# Side-chain replacements in a minibinder for a phage terminase small subunit

The surface this binder covers on the P27 family phage terminase small subunit spans several helices, where methionines, leucines and aromatic rings lie among polar side chains. It continues onto a proline-rich loop with an acidic tail.

Target sequence: MEEITKWADLKKSSSYKQKRGKIKNSLLRYLDANNAKKEPFTDMVEQYMTLWDTFNQLGIDIARRGVSVNGTHGLKKNDSVPEQQKTNKQMMSILAYLGMNPENLPPPEGDDDDDTI

The starting binder has 93 residues: SINPSKIFEEDAQAYILIIYFYLFVANLVSDALFDSSKREEAREKVKKKAKKLYRYLKKLFGSFKELKDFLIDNADLLFPVPSQSEMFKELLR

Co-folded model of the target and the binder:
């Protein structure tokens, strides 16, 4: 598999578009099942999908440049790394607000003594 | 047994839990990719979270191995950047 090093190439790929559509439709079906397929929740799904694109754009930059970039006499941190982490946190916050946080689900069945995901 | 195309289209809650799992472990994958000293810790944490996900999805997957195989086969869903998806697969093996 050829490594994609440009966001433009990833964004236009049929694989990315298909997966993006599957994610969005799953979020919308979840809202529909909970009688919440309406504003402001549908705007939150759009915000989530924008963050999804940003997450992957930052991932492409990190894959291209690494976690460290050249300085004068040493390496410094690639700013895309903390920005991707912030983007991830925002995405998880949206899912939690929509009621998709595992802590809001019934306890899992089985012998596991750890209830957290 | 579960058809992967079917879960993506017919069980929105299961699919969302899987997305949440990938988002949760994304930082662990990044840590392992760029700092080899964190790789074993990341492996343990990724496997622990995958076992927890299995507890929620036991009705869809007949075994933890089936869930692991599904997550590995679909790693590029949440990690379309190849280096990240390959690291995730290595951590979960």
């Amino acid at each position: 598999m050829e490594e994609i090093t440009k966001w433009a190439d990833l964004k236009k790929s049929s694989s990315y578009k298909q997966k993006r559509g599957k994610i969005k439709n799953s979020l919308l079906r979840y809202l529909d099942a909970n009688n919440a397929k309406k504003e402001p929740f549908t705007d939150m799904v759009e915000q989530y999908m924008t963050l999804w694109d940003t997450f992957n754009q930052l991932g492409i930059d990190i894959a291209r440049r690494g976690v460290s970039v050249n300085g004068t006499h040493g390496l410094k941190k690639n700013d895309s790394v903390p920005e991707q982490q912030k983007t991830n946190k925002q995405m998880m916050s949206i899912l939690a607000y929509l009621g998709m946080n595992p802590e809001n689900l019934p306890p899992p069945e089985g012998d596991d003594d750890d209830d957290t995901i | 047994s579960i058809n992967p195309s079917k879960i993506f289209e017919e069980d929105a809650q299961a699919y969302i839990l899987i997305i949440y799992f990938y988002l949760f472990v994304a930082n662990l994958v990044s840590d392992a990719l760029f700092d080899s000293s964190k790789r074993e810790e990341a492996r343990e944490k990724v496997k622990k979270k995958a076992k927890k996900l299995y507890r929620y999805l036991k009705k869809l997957f007949g075994s933890f191995k089936e869930l692991k195989d599904f997550l590995i086969d679909n790693a590029d869903l949440l990690f379309p950047v190849p280096s990240q998806s390959e690291m995730f697969k290595e951590l979960l093996r």

All structures and binding outcomes here come from a computational model, and none has been measured in the laboratory.

The binder's first helix lies across the target's helices, its second meets the loop and tail, and its third, with the loop that follows, reaches target K19, W52 and I60. Each variant is made from the best design so far and compared with it. Replacements always refer to binder residues.

## A26G+K49R+R55V+L78M

What happens when A26G in the first helix, K49R and R55V in the second, and L78M in the third come together?

Prediction: Computed affinity is about the same, and the starting design stays. Glycine gives up alanine's contact with target F55, and valine only grazes target P108, where arginine rested. Binder position 49 exchanges packing on target I117 for a salt bridge to target E103, while methionine keeps leucine's contact with target W52. The binder also shifts, so gains and losses may cancel.

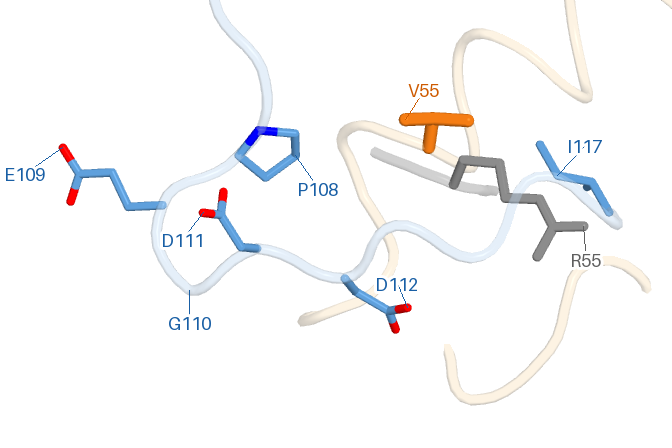
R55V near target P108, D111 and D112, with the old side chain gray, the new one orange and target residues blue. Each close-up shows one of several predicted models, with close polar atoms joined by dashes; the description keeps to bonds found in a majority of the models.

## V81S

How does V81S, a polar replacement in the loop after the third helix, fare?

Prediction: The predicted effect is neutral, and the variant is set aside. Valine lies against target I60, whereas serine sits by target A63. Other contacts rearrange in both directions: binder D31 gains a hydrogen bond to target Q85, and binder D76 loses its salt bridge to target K19.

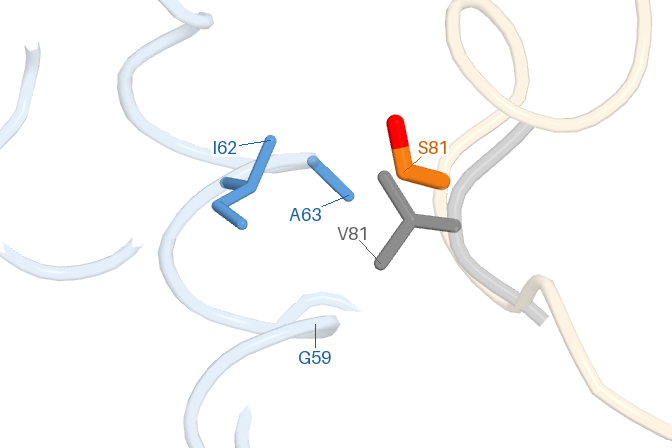
V81S near target G59, I62 and A63, with the old binder laid onto the new pose.

## L77Q

What does an amide in place of leucine, L77Q, do in the third helix?

Prediction: Modelled affinity holds steady, so leucine remains. Both side chains rest against target K19, suggesting that glutamine's methylene groups can stand in for leucine beside the lysine.

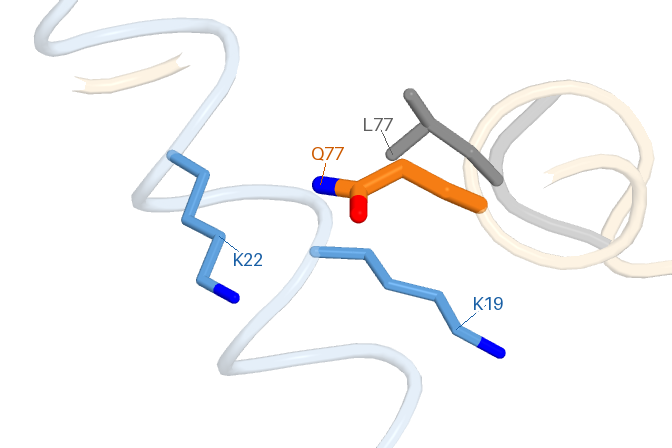
L77Q beside target K19 and K22.

## Y20W+F34K+K49L+L78V

What follows from combining Y20W and F34K in the first helix with K49L and L78V in the next two?

Prediction: This variant underperforms in silico and is dropped. Beforehand, binder Y20 nestles among target M92, L95, N101, P102 and I117, and binder F34 covers target I62 and V67. Binder K49 and L78 meet target I117 and W52, respectively. The variant cannot be placed reliably, so its contacts are unknown. Tryptophan may be too bulky, or lysine ill suited to a nonpolar patch, but no replacement is tested alone.

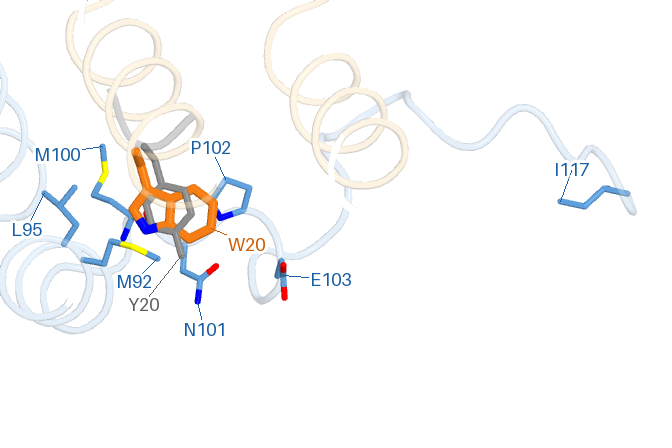
Y20W among target M92, L95, M100, N101 and P102.

## L23T

How does the middle of the first helix respond to L23T?

Prediction: Predicted affinity increases greatly, and L23T is carried forward. Leucine presses against target Y48, M91 and M92, with a backbone hydrogen bond to target N88. Threonine keeps that bond and both methionine contacts, reaches target L95, and hydrogen-bonds to target Y48. Its hydroxyl and methyl groups plausibly suit a site where a tyrosine hydroxyl lies among nonpolar side chains. One turn along, binder N27 gains hydrogen bonds to target Q85 and N88, which suggests a better-seated helix.

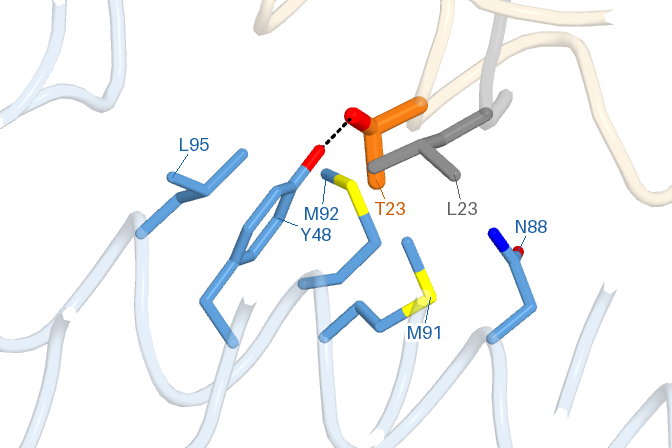
L23T among target Y48, N88, M91, M92 and L95.

## N27D

What if N27D turns that nearby amide into a carboxylate?

Prediction: The replacement is expected to reduce affinity, so asparagine stays. It hydrogen-bonds to target N88 and the backbone of target Q85, whereas aspartate loses both bonds and simply leans on target N88. The two side chains are similar in shape, so the likely cause is that aspartate cannot donate a hydrogen bond, as a backbone carbonyl requires.

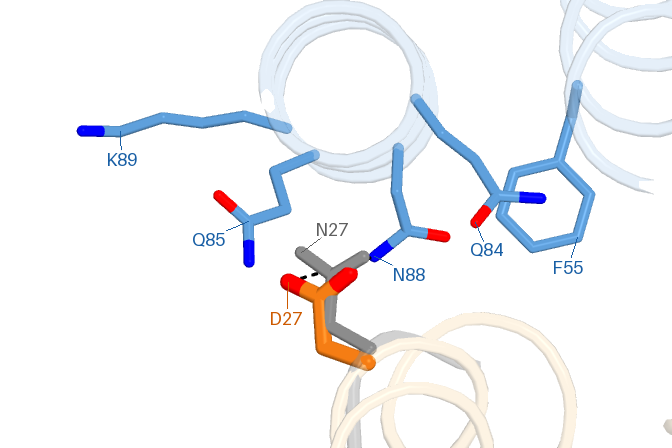
N27D near target Q84, Q85, N88 and K89.

## L60V

Does L60V, a shorter side chain in the second helix, matter?

Prediction: The variant performs about equally in silico and is not kept. Neither leucine nor valine makes lasting contact with the target. Binder Y56 gains a hydrogen bond to the backbone of target P102, without evident benefit.

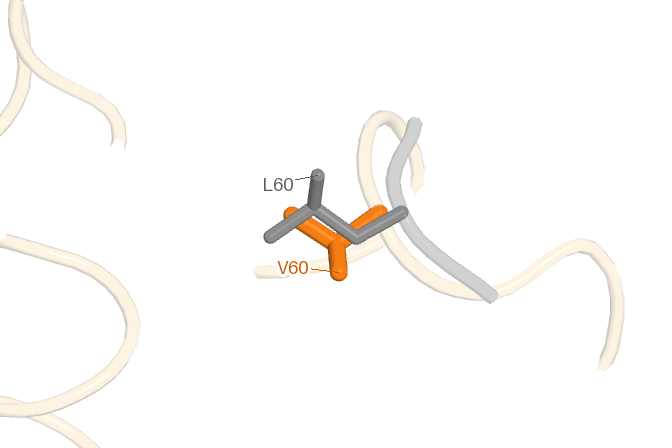
L60V, with no target residue close enough to be drawn.

## Y15R+I19G+K52E+Y56M

What comes of Y15R and I19G in the first helix, together with K52E and Y56M in the second?

Prediction: Predicted affinity decreases sharply, and the set is rejected. In the best design so far, binder Y15 and I19 touch target S26 and L27, respectively. Binder K52 meets target I117, and binder Y56 lies on target L105, P108 and I117. No dependable arrangement emerges for the variant. Glycine may destabilize the helix, glutamate may repel the acidic tail, and methionine lacks tyrosine's flat ring, but these possibilities cannot be separated.

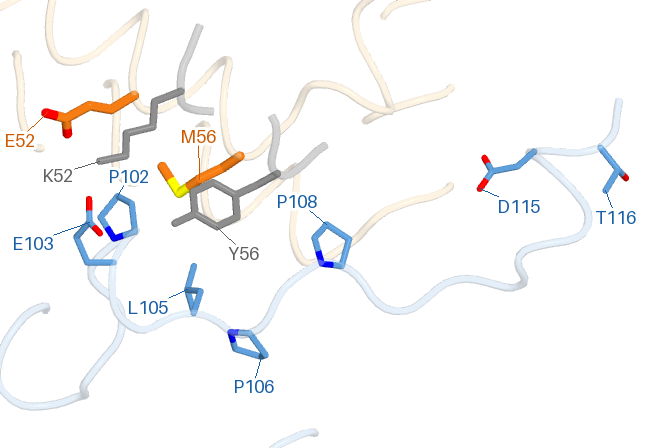
Y56M and K52E near target P102, E103, L105, P108 and D115.

## I16A

What does trimming a first-helix side chain with I16A do?

Prediction: The predicted effect is positive, and I16A joins L23T. Isoleucine contacts target L27, Y30 and M100, while alanine retains only Y30 and M100. The contacts alone do not explain the gain. Alanine may relieve crowding, and it generally favors a helix more than isoleucine does.

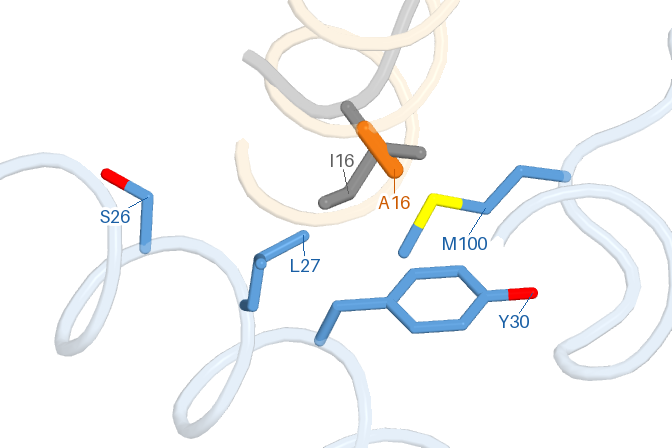
I16A beside target S26, L27, Y30 and M100.

## D76G

How does removing a third-helix side chain through D76G play out?

Prediction: Expected affinity is essentially unchanged, and aspartate is retained. Glycine loses the packing against target K19 but preserves the backbone hydrogen bond to it, which may be why the side chain seems dispensable.

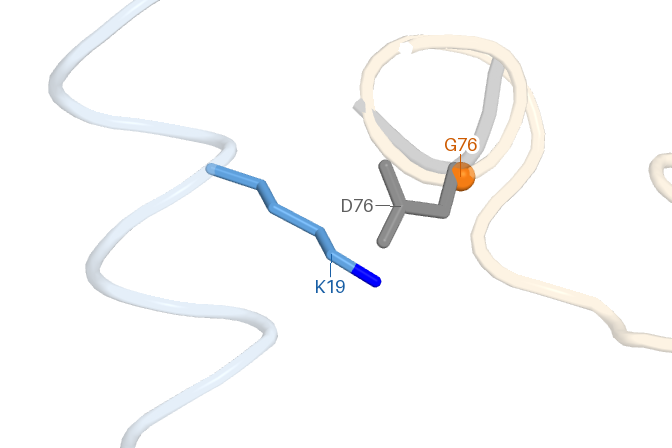
D76G next to target K19.

## A12Q

What is the effect of A12Q, a longer polar side chain early in the first helix?

Prediction: It is neutral in silico, so alanine stays. Alanine only brushes target R29, Y30 and A33. Glutamine settles against target R29 alone, and that contact may be too modest to repay the cost of ordering a flexible side chain.

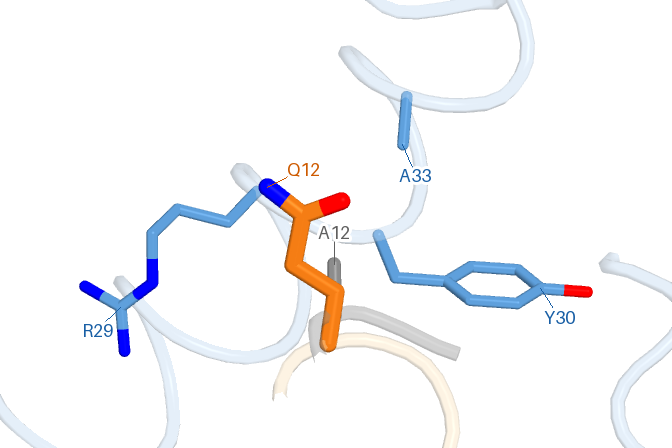
A12Q near target R29, Y30 and A33.

## F24M+S30H+R55E+Y56I

How do F24M and S30H in the first helix fare alongside R55E and Y56I in the second?

Prediction: Their joint predicted effect is negative, and none is adopted. Methionine keeps phenylalanine's contact with target M92. Histidine trades serine's hydrogen bond to target Q84 for one to the backbone of target V81, and adds packing nearby. Glutamate loses arginine's hold on target P108, while isoleucine keeps target L105 but lacks tyrosine's reach to target P102 and P108. A looser grip on the proline-rich loop is a plausible cause, though no variant isolates it.

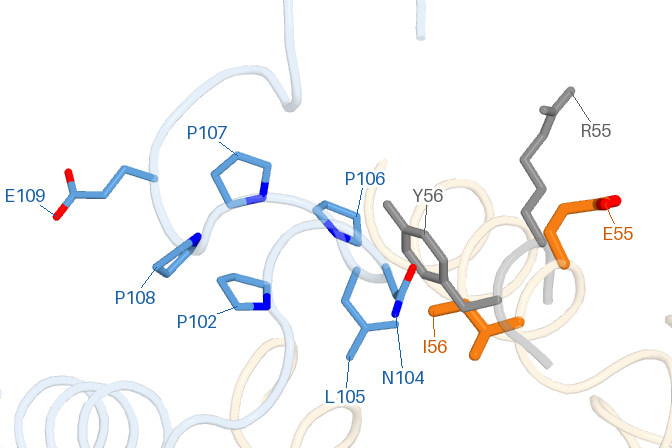
Y56I and R55E along target P102, L105, P106 and P108.

## L17M

What changes with L17M, where the first helix faces the target's loop?

Prediction: Computed affinity hardly moves, and leucine is kept. Leucine touches target L105, and methionine reaches target P102 as well. Either nonpolar side chain appears adequate here.

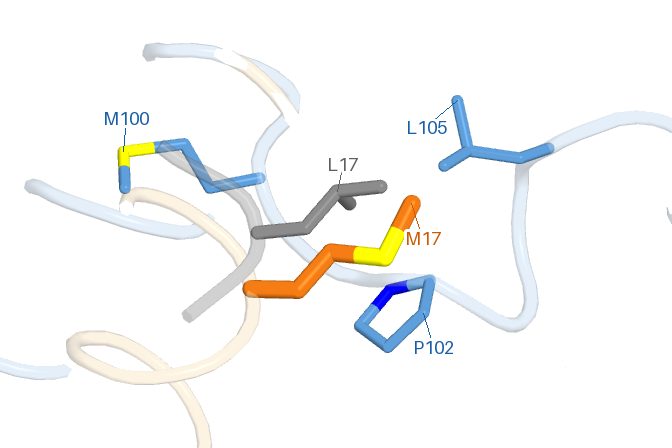
L17M beside target M100, P102 and L105.

## A12P+Y15A+F24S+F34T

What happens when the first helix takes a proline, A12P, and sheds aromatic rings through Y15A, F24S and F34T?

Prediction: The variant outperforms the best design so far in silico, and all four replacements are carried forward. Proline sits against target R29, Y30 and A33, which alanine only skims, and proline is usually easiest to accommodate near a helix's start. Binder Y15 has no stable contact to lose, and its replacement grazes target S26. Serine preserves the contact with target M92, while threonine keeps target V67 and exchanges target I62 for V81.

Elsewhere, binder F8, L17 and Q84 gain contacts with target K22, P102 and F55, respectively. Smaller side chains may let the helix settle more closely, but the credit belongs to the set.

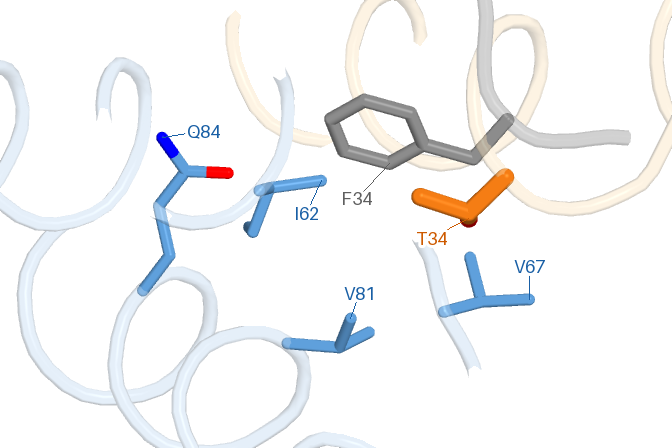
F34T among target I62, V67, V81 and Q84.

## K48M

Does removing a positive charge from the second helix with K48M alter the outcome?

Prediction: Modelled affinity stays level, and the replacement is left out. Lysine makes only glancing contact with target D115, and methionine has no regular partner, so there is apparently little to lose.

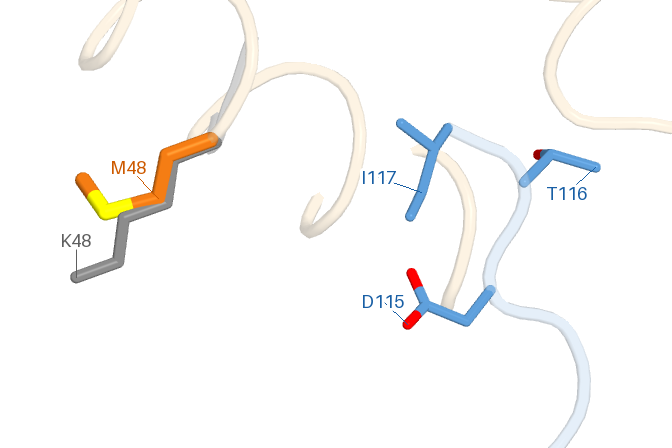
K48M near target D115, T116 and I117.

## E9Q

What about E9Q, which removes a negative charge from the binder's opening loop?

Prediction: No appreciable change in affinity is expected, and glutamate remains. It lightly touches target K22 and R29, while glutamine just reaches R29. The charge seems too loosely paired to matter.

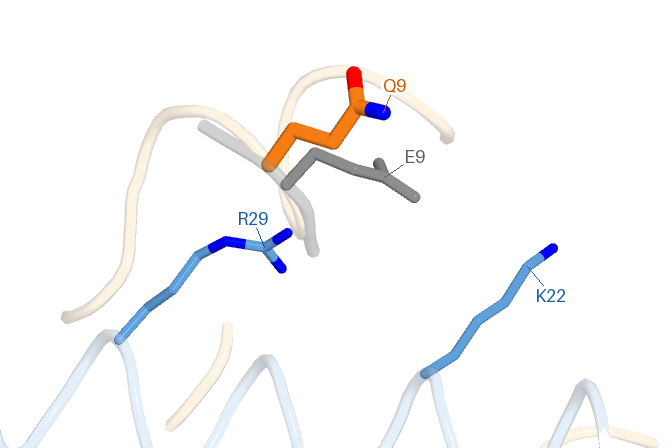
E9Q near target K22 and R29.

## The resulting design and the target's preferences

The best design overall carries A12P+Y15A+I16A+L23T+F24S+F34T. It far outperforms the starting binder in silico, and its interface is modelled with confidence.

Final sequence: SINPSKIFEEDPQAAALIIYFYTSVANLVSDALTDSSKREEAREKVKKKAKKLYRYLKKLFGSFKELKDFLIDNADLLFPVPSQSEMFKELLR

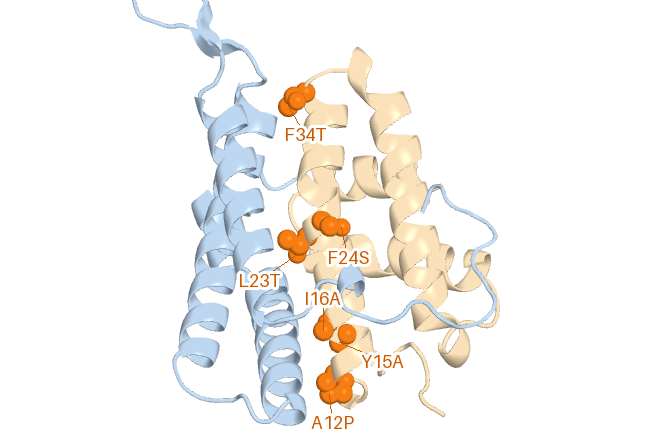
The whole final complex, with the target pale blue, the binder pale orange and side chains that differ from the start as orange spheres.

The predictions favor a first helix that combines nonpolar packing with well-placed hydrogen bonds. The clearest preferences are threonine at binder position 23, bonding to target Y48 beside M91 and M92; an amide at binder position 27, facing target Q85 and N88; and a small side chain at binder position 16, against target Y30 and M100. Binder Y20 supplies broad aromatic packing between them. Compact residues at binder positions 12, 15, 24 and 34 are favored as a group.

On one flank, binder Y56 and R55 lie along the proline-rich loop, and binder K52 and R55 pair with target E103 and D112, respectively. On the other, binder L77, L78 and P80 cover the patch around target I23 and W52. Binder positions 9, 17, 48, 60, 76, 77 and 81 tolerate the single replacements tried.

The predictions argue directly against aspartate at binder position 27. Less certainly, because the evidence comes from combined replacements, they discourage glycine at binder position 19, a larger ring at 20, lysine at 34, loss of the ring at 56, and acidic side chains facing the target's acidic tail.